The binder covers a surface made of a helical stretch, several strands and the neighbouring loops of a bacterial DUF4258 domain-containing protein. The binder is a nanobody (VHH), numbered sequentially along its chain rather than by an antibody scheme.

Target sequence: MKPIRLTKHARGYFERRGFTVDEVETAIRSETWQSAEKGRLECAREYEFGRDWNGCRYAWKKVNPIFVEEETEIVVITVYTFYY

Starting nanobody: EVKLVESGGGLVQPGGSLRLSCAASGSLSDFVIVGWYRQTPGKQRDLVADILDTGRKLYGDSVKGRFTISRDNTKNTVYLQMNSLKPEDTAVYYCYGYRVSYGEYWGQGTQVTVSS

At the start, the binder's CDR2 lies across target His9, Tyr13 and Arg16 in the helical stretch and reaches Lys38, Arg40, Thr78 and Tyr80. CDR3 meets target Arg5, Lys8, Glu70 and Val75. Each mutant carries one edit to the incumbent, the best binder so far, and is compared with it. All structures and changes in binding are computed, and none is confirmed by measurement.

After Thr54Pro in CDR2, the binder is predicted to lose affinity. Threonine rests against target Glu37 and Lys38, which proline only grazes. Binder Arg56 also loses its hydrogen bonds to target Tyr13 and Thr78, suggesting that the rigid ring disturbs the loop beyond its own position.

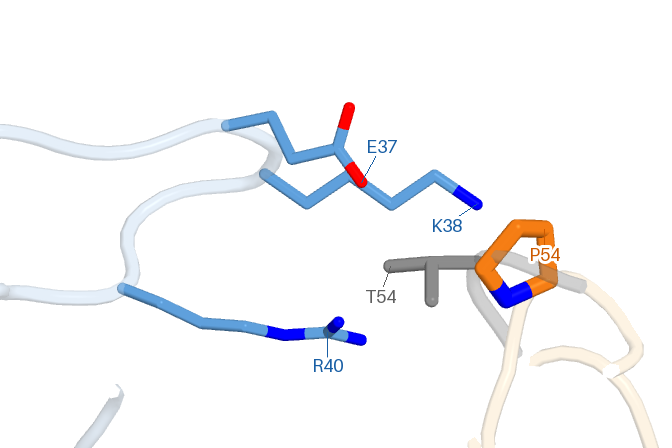
Thr54Pro beside target Glu37, Lys38 and Arg40, with the old side chain in gray, the new one in orange and target residues in blue. The close-ups each come from a single predicted structure, whose polar contacts are dashed; the text follows the consensus of the predictions, so the two can differ.

Thr54Val reads as a predicted gain for binding and becomes the incumbent. Valine keeps the contact with target Lys38 and gives up Glu37. It has threonine's shape with a methyl in place of the hydroxyl, which may suit the hydrocarbon stem of the lysine.

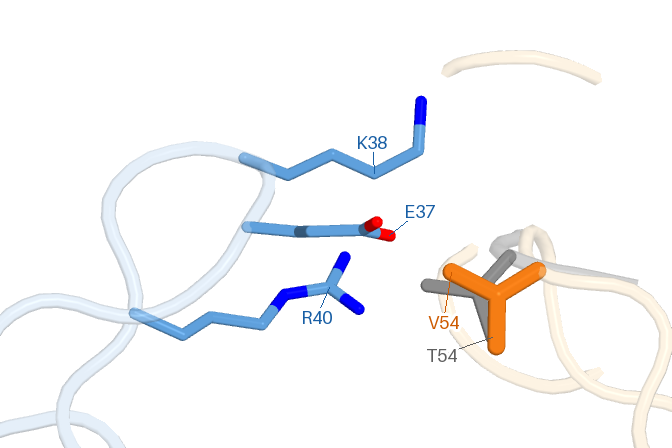
Thr54Val with target Glu37, Lys38 and Arg40.

For Ser101Trp in CDR3, computed affinity stays about level, and serine is kept. Tryptophan trades the side-chain hydrogen bond to target Glu70 for contact with Glu70 and Glu71. The backbone hydrogen bond to Glu70 survives, which may explain the tolerance.

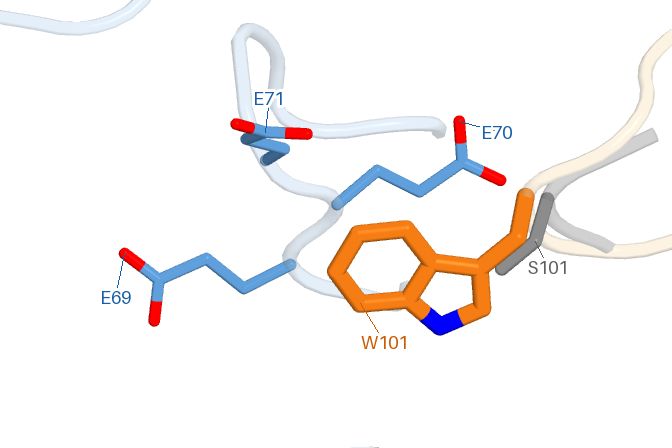
Ser101Trp with target Glu69, Glu70 and Glu71.

With Leu52Phe in CDR2, modelled binding shows a large loss. Leucine nestles against target His9 and Thr78. The mutant cannot be placed reliably on the target, so crowding by the larger ring is only a guess.

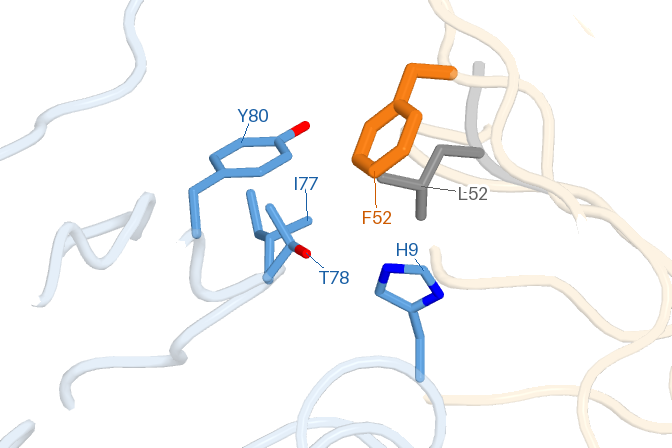
Leu52Phe with target His9, Ile77, Thr78 and Tyr80.

With Arg56Trp in CDR2, the binder's hold is expected to loosen greatly. Arginine sits unfavourably near target Arg17, but it hydrogen-bonds to Tyr13, Thr78 and the backbone of Val79. Tryptophan retains only the contact with Tyr80. Removing the like charge apparently cannot pay for the lost polar bonds.

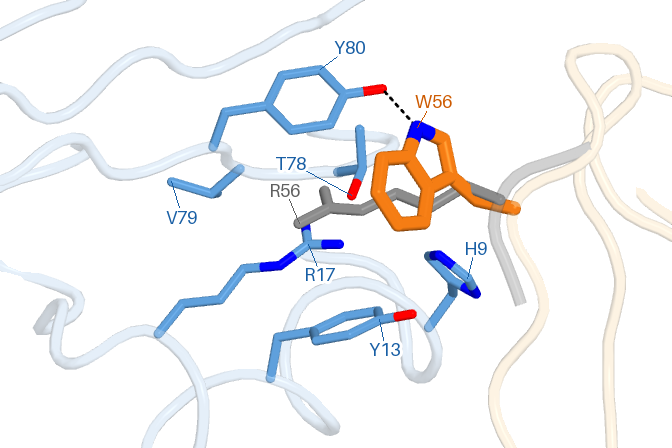
Arg56Trp with target Tyr13, Arg17, Thr78, Val79 and Tyr80.

After Leu52Asn, the binder is predicted to lose much of its affinity. No dependable pose emerges. Asparagine is close to leucine in size but polar, which suggests that the spot by target His9 and Thr78 needs a nonpolar surface.

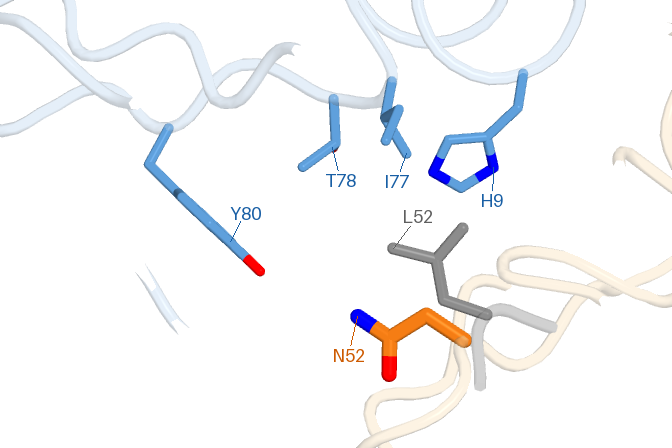
Leu52Asn with target His9, Ile77, Thr78 and Tyr80.

Leu52Ser comes out as a large predicted loss, again with the pose uncertain. Serine is probably too short and polar to replace leucine against target His9 and Thr78. Together with phenylalanine and asparagine, it points to a need for both the right shape and hydrophobicity.

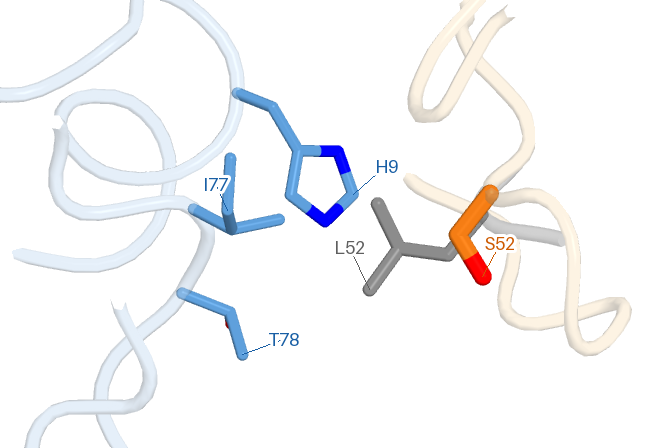
Leu52Ser with target His9, Ile77 and Thr78.

For Val54Ile, computed affinity falls steeply. Isoleucine gives up valine's contact with target Lys38 and merely brushes Glu37, Arg40 and Tyr80. Far away, binder Tyr98 loses its hydrogen bond to target Arg5, so one extra carbon may be enough to shift the whole binder.

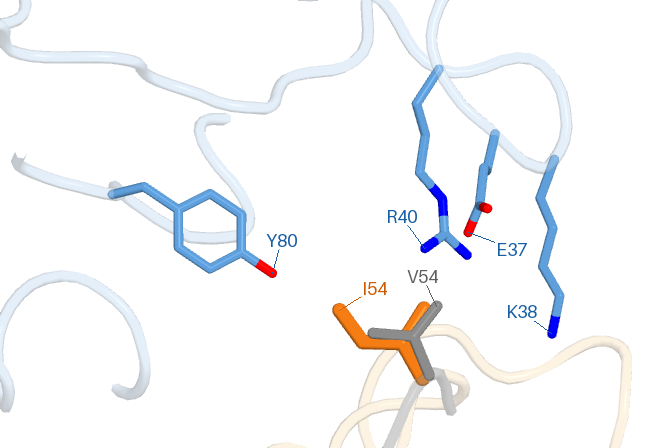
Val54Ile with target Glu37, Lys38, Arg40 and Tyr80.

With Leu58Asp in CDR2, modelled binding suffers a large loss. Leucine covers target Gly12, Tyr13 and Arg16, whereas aspartate reaches only Tyr13, with a new hydrogen bond. Binder Leu52 and Arg56 both lose target Thr78. Despite the arginine nearby, this helical face seems to prefer nonpolar cover to an acid.

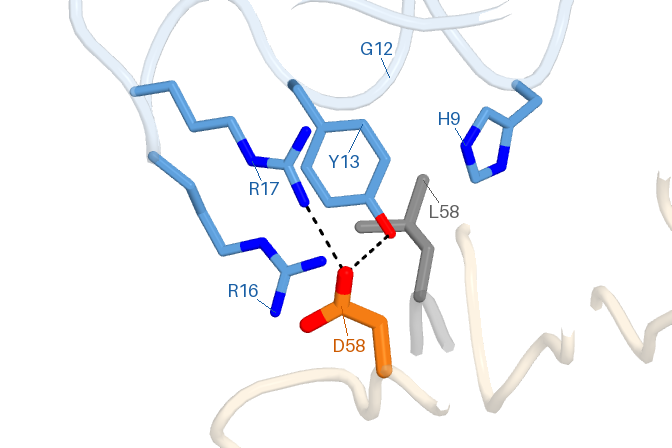
Leu58Asp with target Gly12, Tyr13, Arg16 and Arg17.

With Lys57Phe in CDR2, the binder's hold is expected to stay much the same, and lysine remains. Both residues hydrogen-bond to target Tyr13 through their backbone, so the side chain probably matters little.

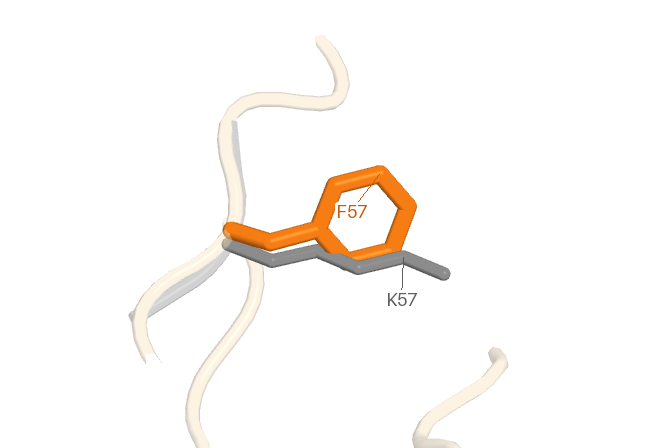
Lys57Phe, with no target residue close enough to be drawn.

After Tyr98Ile in CDR3, the binder is predicted to lose affinity heavily. Tyrosine hydrogen-bonds to target Arg5 and lies against Thr7 and Val75. Isoleucine has neither the ring nor the hydroxyl, and the mutant has no reliable pose from which to read new contacts.

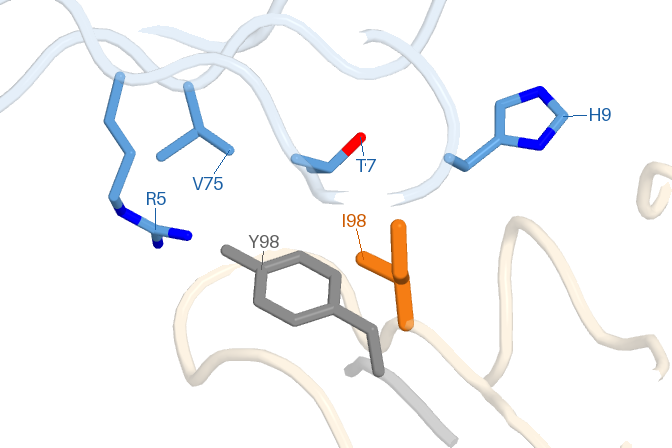
Tyr98Ile with target Arg5, Thr7, His9 and Val75.

Tyr98Thr amounts to a large predicted loss, and its placement is also uncertain. Threonine offers a hydroxyl, but probably on too short a side chain to reach target Arg5 or cover Thr7 and Val75.

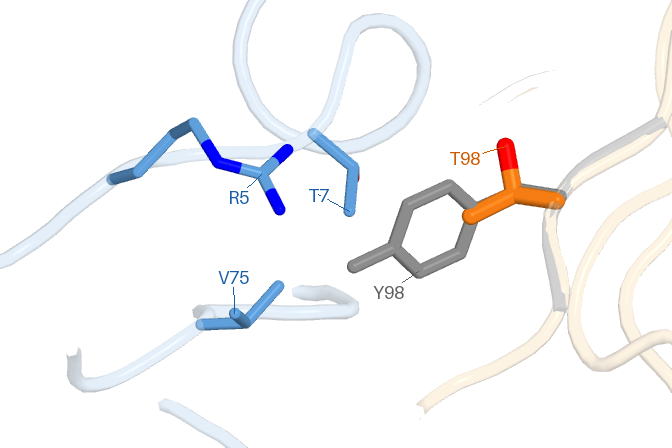
Tyr98Thr with target Arg5, Thr7 and Val75.

For Leu58Gln, computed affinity falls. Glutamine hydrogen-bonds to target His9 and still touches Tyr13, but leaves Gly12 and Arg16. The salt bridge from binder framework Asp61 to target Arg16 also breaks. As with aspartate, a new hydrogen bond does not seem to replace leucine's cover.

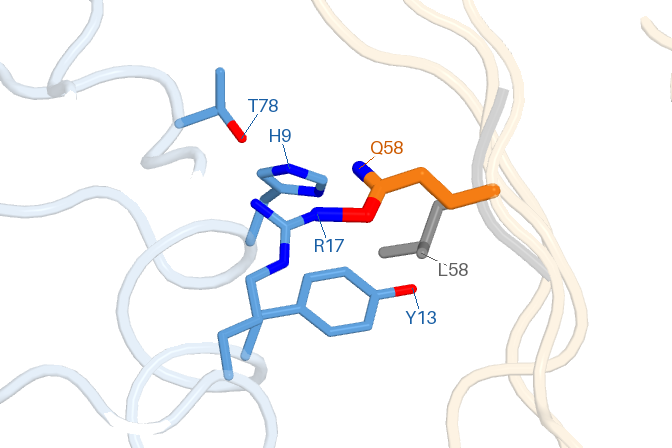
Leu58Gln with target His9, Tyr13, Arg17 and Thr78, the old binder laid onto the new pose.

With Val100Leu in CDR3, modelled binding improves, and this mutant becomes the incumbent, keeping Val54. Valine only skims target Val68 and Glu70, while the longer leucine settles against Val68 and Ile77. Binder Leu52 also gains contact with target Ile77. Better filling of this hydrophobic strand surface is the likely reason.

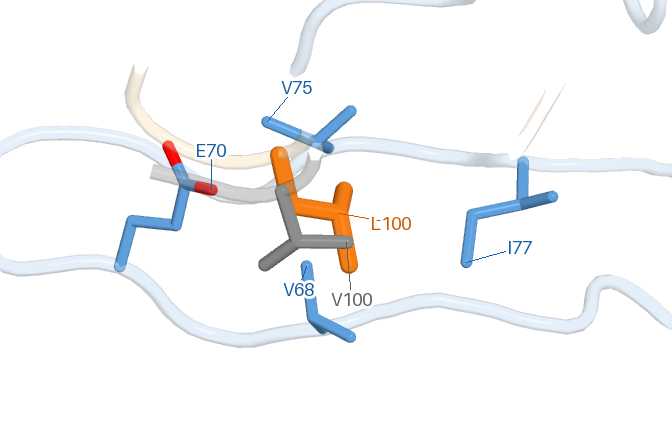
Val100Leu with target Val68, Glu70, Val75 and Ile77.

With Arg56Glu, the binder's hold is expected to tighten, and the edit joins Val54 and Leu100 in the incumbent. The like-charge pairing with target Arg17 becomes a salt bridge. Glutamate keeps the hydrogen bond to Thr78 and the contact with Tyr80, and bonds to His9 in place of Tyr13 and Val79. Unlike tryptophan, it removes the repulsion while still supplying polar bonds, which plausibly accounts for the gain. Binder Leu100 no longer reaches target Ile77.

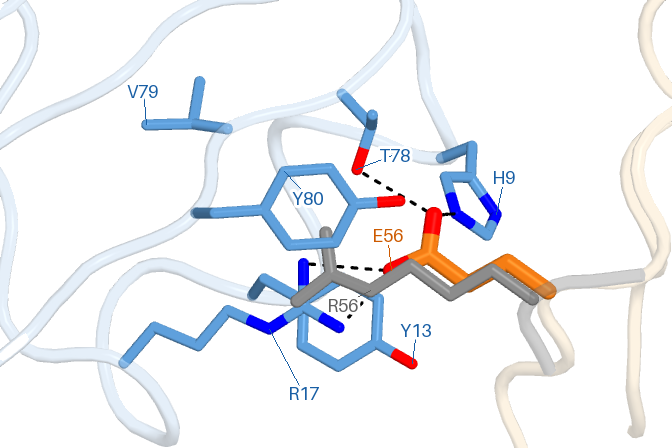
Arg56Glu with target His9, Tyr13, Arg17, Thr78, Val79 and Tyr80.

After Leu58Gln, now made alongside Glu56 and Leu100, the binder is again predicted to lose affinity. Glutamine hydrogen-bonds to the side chain and backbone of target His9 and stays against Gly12 and Tyr13, but lacks leucine's contact with Arg16. Every polar replacement tried here loses that contact, so it may be an important one.

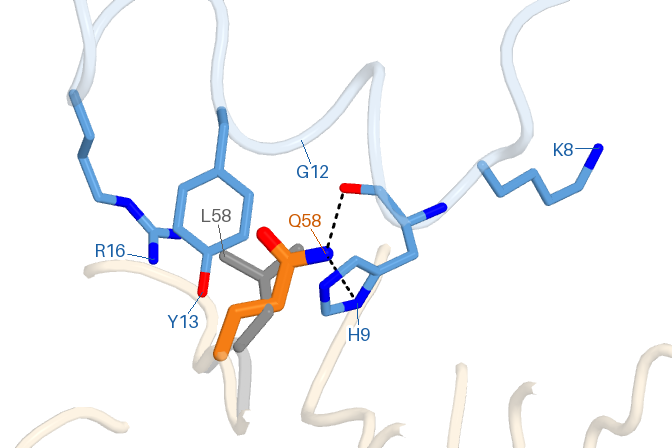
Leu58Gln with target Lys8, His9, Gly12, Tyr13 and Arg16.

Asp50Asn in CDR2 registers as a large predicted loss. Aspartate hydrogen-bonds to target His9 and sits snugly against it, while asparagine hardly meets it. The salt bridge from binder Glu104 to target Lys8 also disappears. The two side chains are nearly the same size, so the histidine probably needs the carboxylate as its partner.

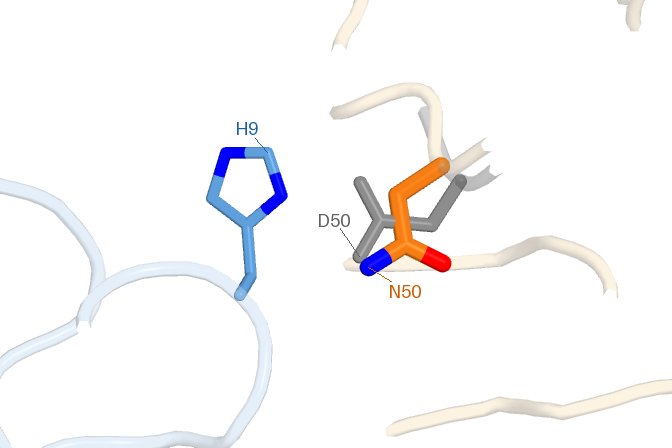
Asp50Asn with target His9.

For Tyr59Gln in CDR2, computed affinity stays about level, and tyrosine is retained. The hydrogen bond to target Arg16 comes from the binder's backbone and is present with either residue, which fits the lack of change.

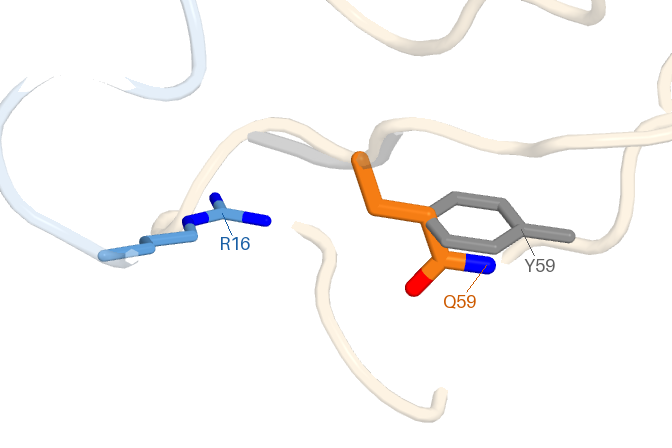
Tyr59Gln with target Arg16.

The best design overall is Thr54Val/Arg56Glu/Val100Leu. It is predicted to bind far better than the starting nanobody, and its interface is modelled with confidence.

Final nanobody: EVKLVESGGGLVQPGGSLRLSCAASGSLSDFVIVGWYRQTPGKQRDLVADILDVGEKLYGDSVKGRFTISRDNTKNTVYLQMNSLKPEDTAVYYCYGYRLSYGEYWGQGTQVTVSS

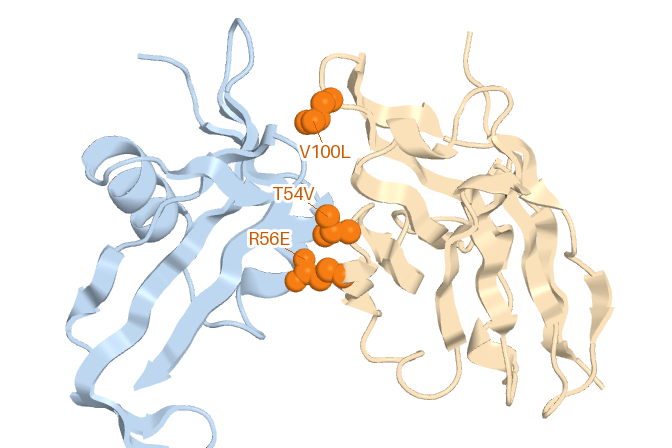
The final complex, with the target in pale blue, the binder in pale orange and the side chains that differ from the start as orange spheres.

The predictions favor a binder that surrounds target His9 with both acidic and nonpolar side chains. Binder Asp50 hydrogen-bonds to it, as does Glu56, which also pairs with target Arg17. Leucine is preferred at binder position 52, against target His9, Ile77 and Thr78, and at 58, across the helical face from His9 to Arg16. Valine at binder position 54 suits target Lys38. In CDR3, the predictions favor Tyr98 for target Arg5, Thr7 and Val75, and Leu100 for target Val68. Binder Asp53, Asp61 and Glu104 form salt bridges with target Arg40, Arg16 and Lys8, though no edit tests them directly.

The binder changes to avoid, by the same predictions, are polar residues at 52 or 58, phenylalanine at 52, proline or isoleucine at 54, tryptophan at 56, the neutral amide at 50 and smaller, non-aromatic residues at 98. Positions 57, 59 and 101 bond to the target through their backbone, and each tolerates the one replacement tried.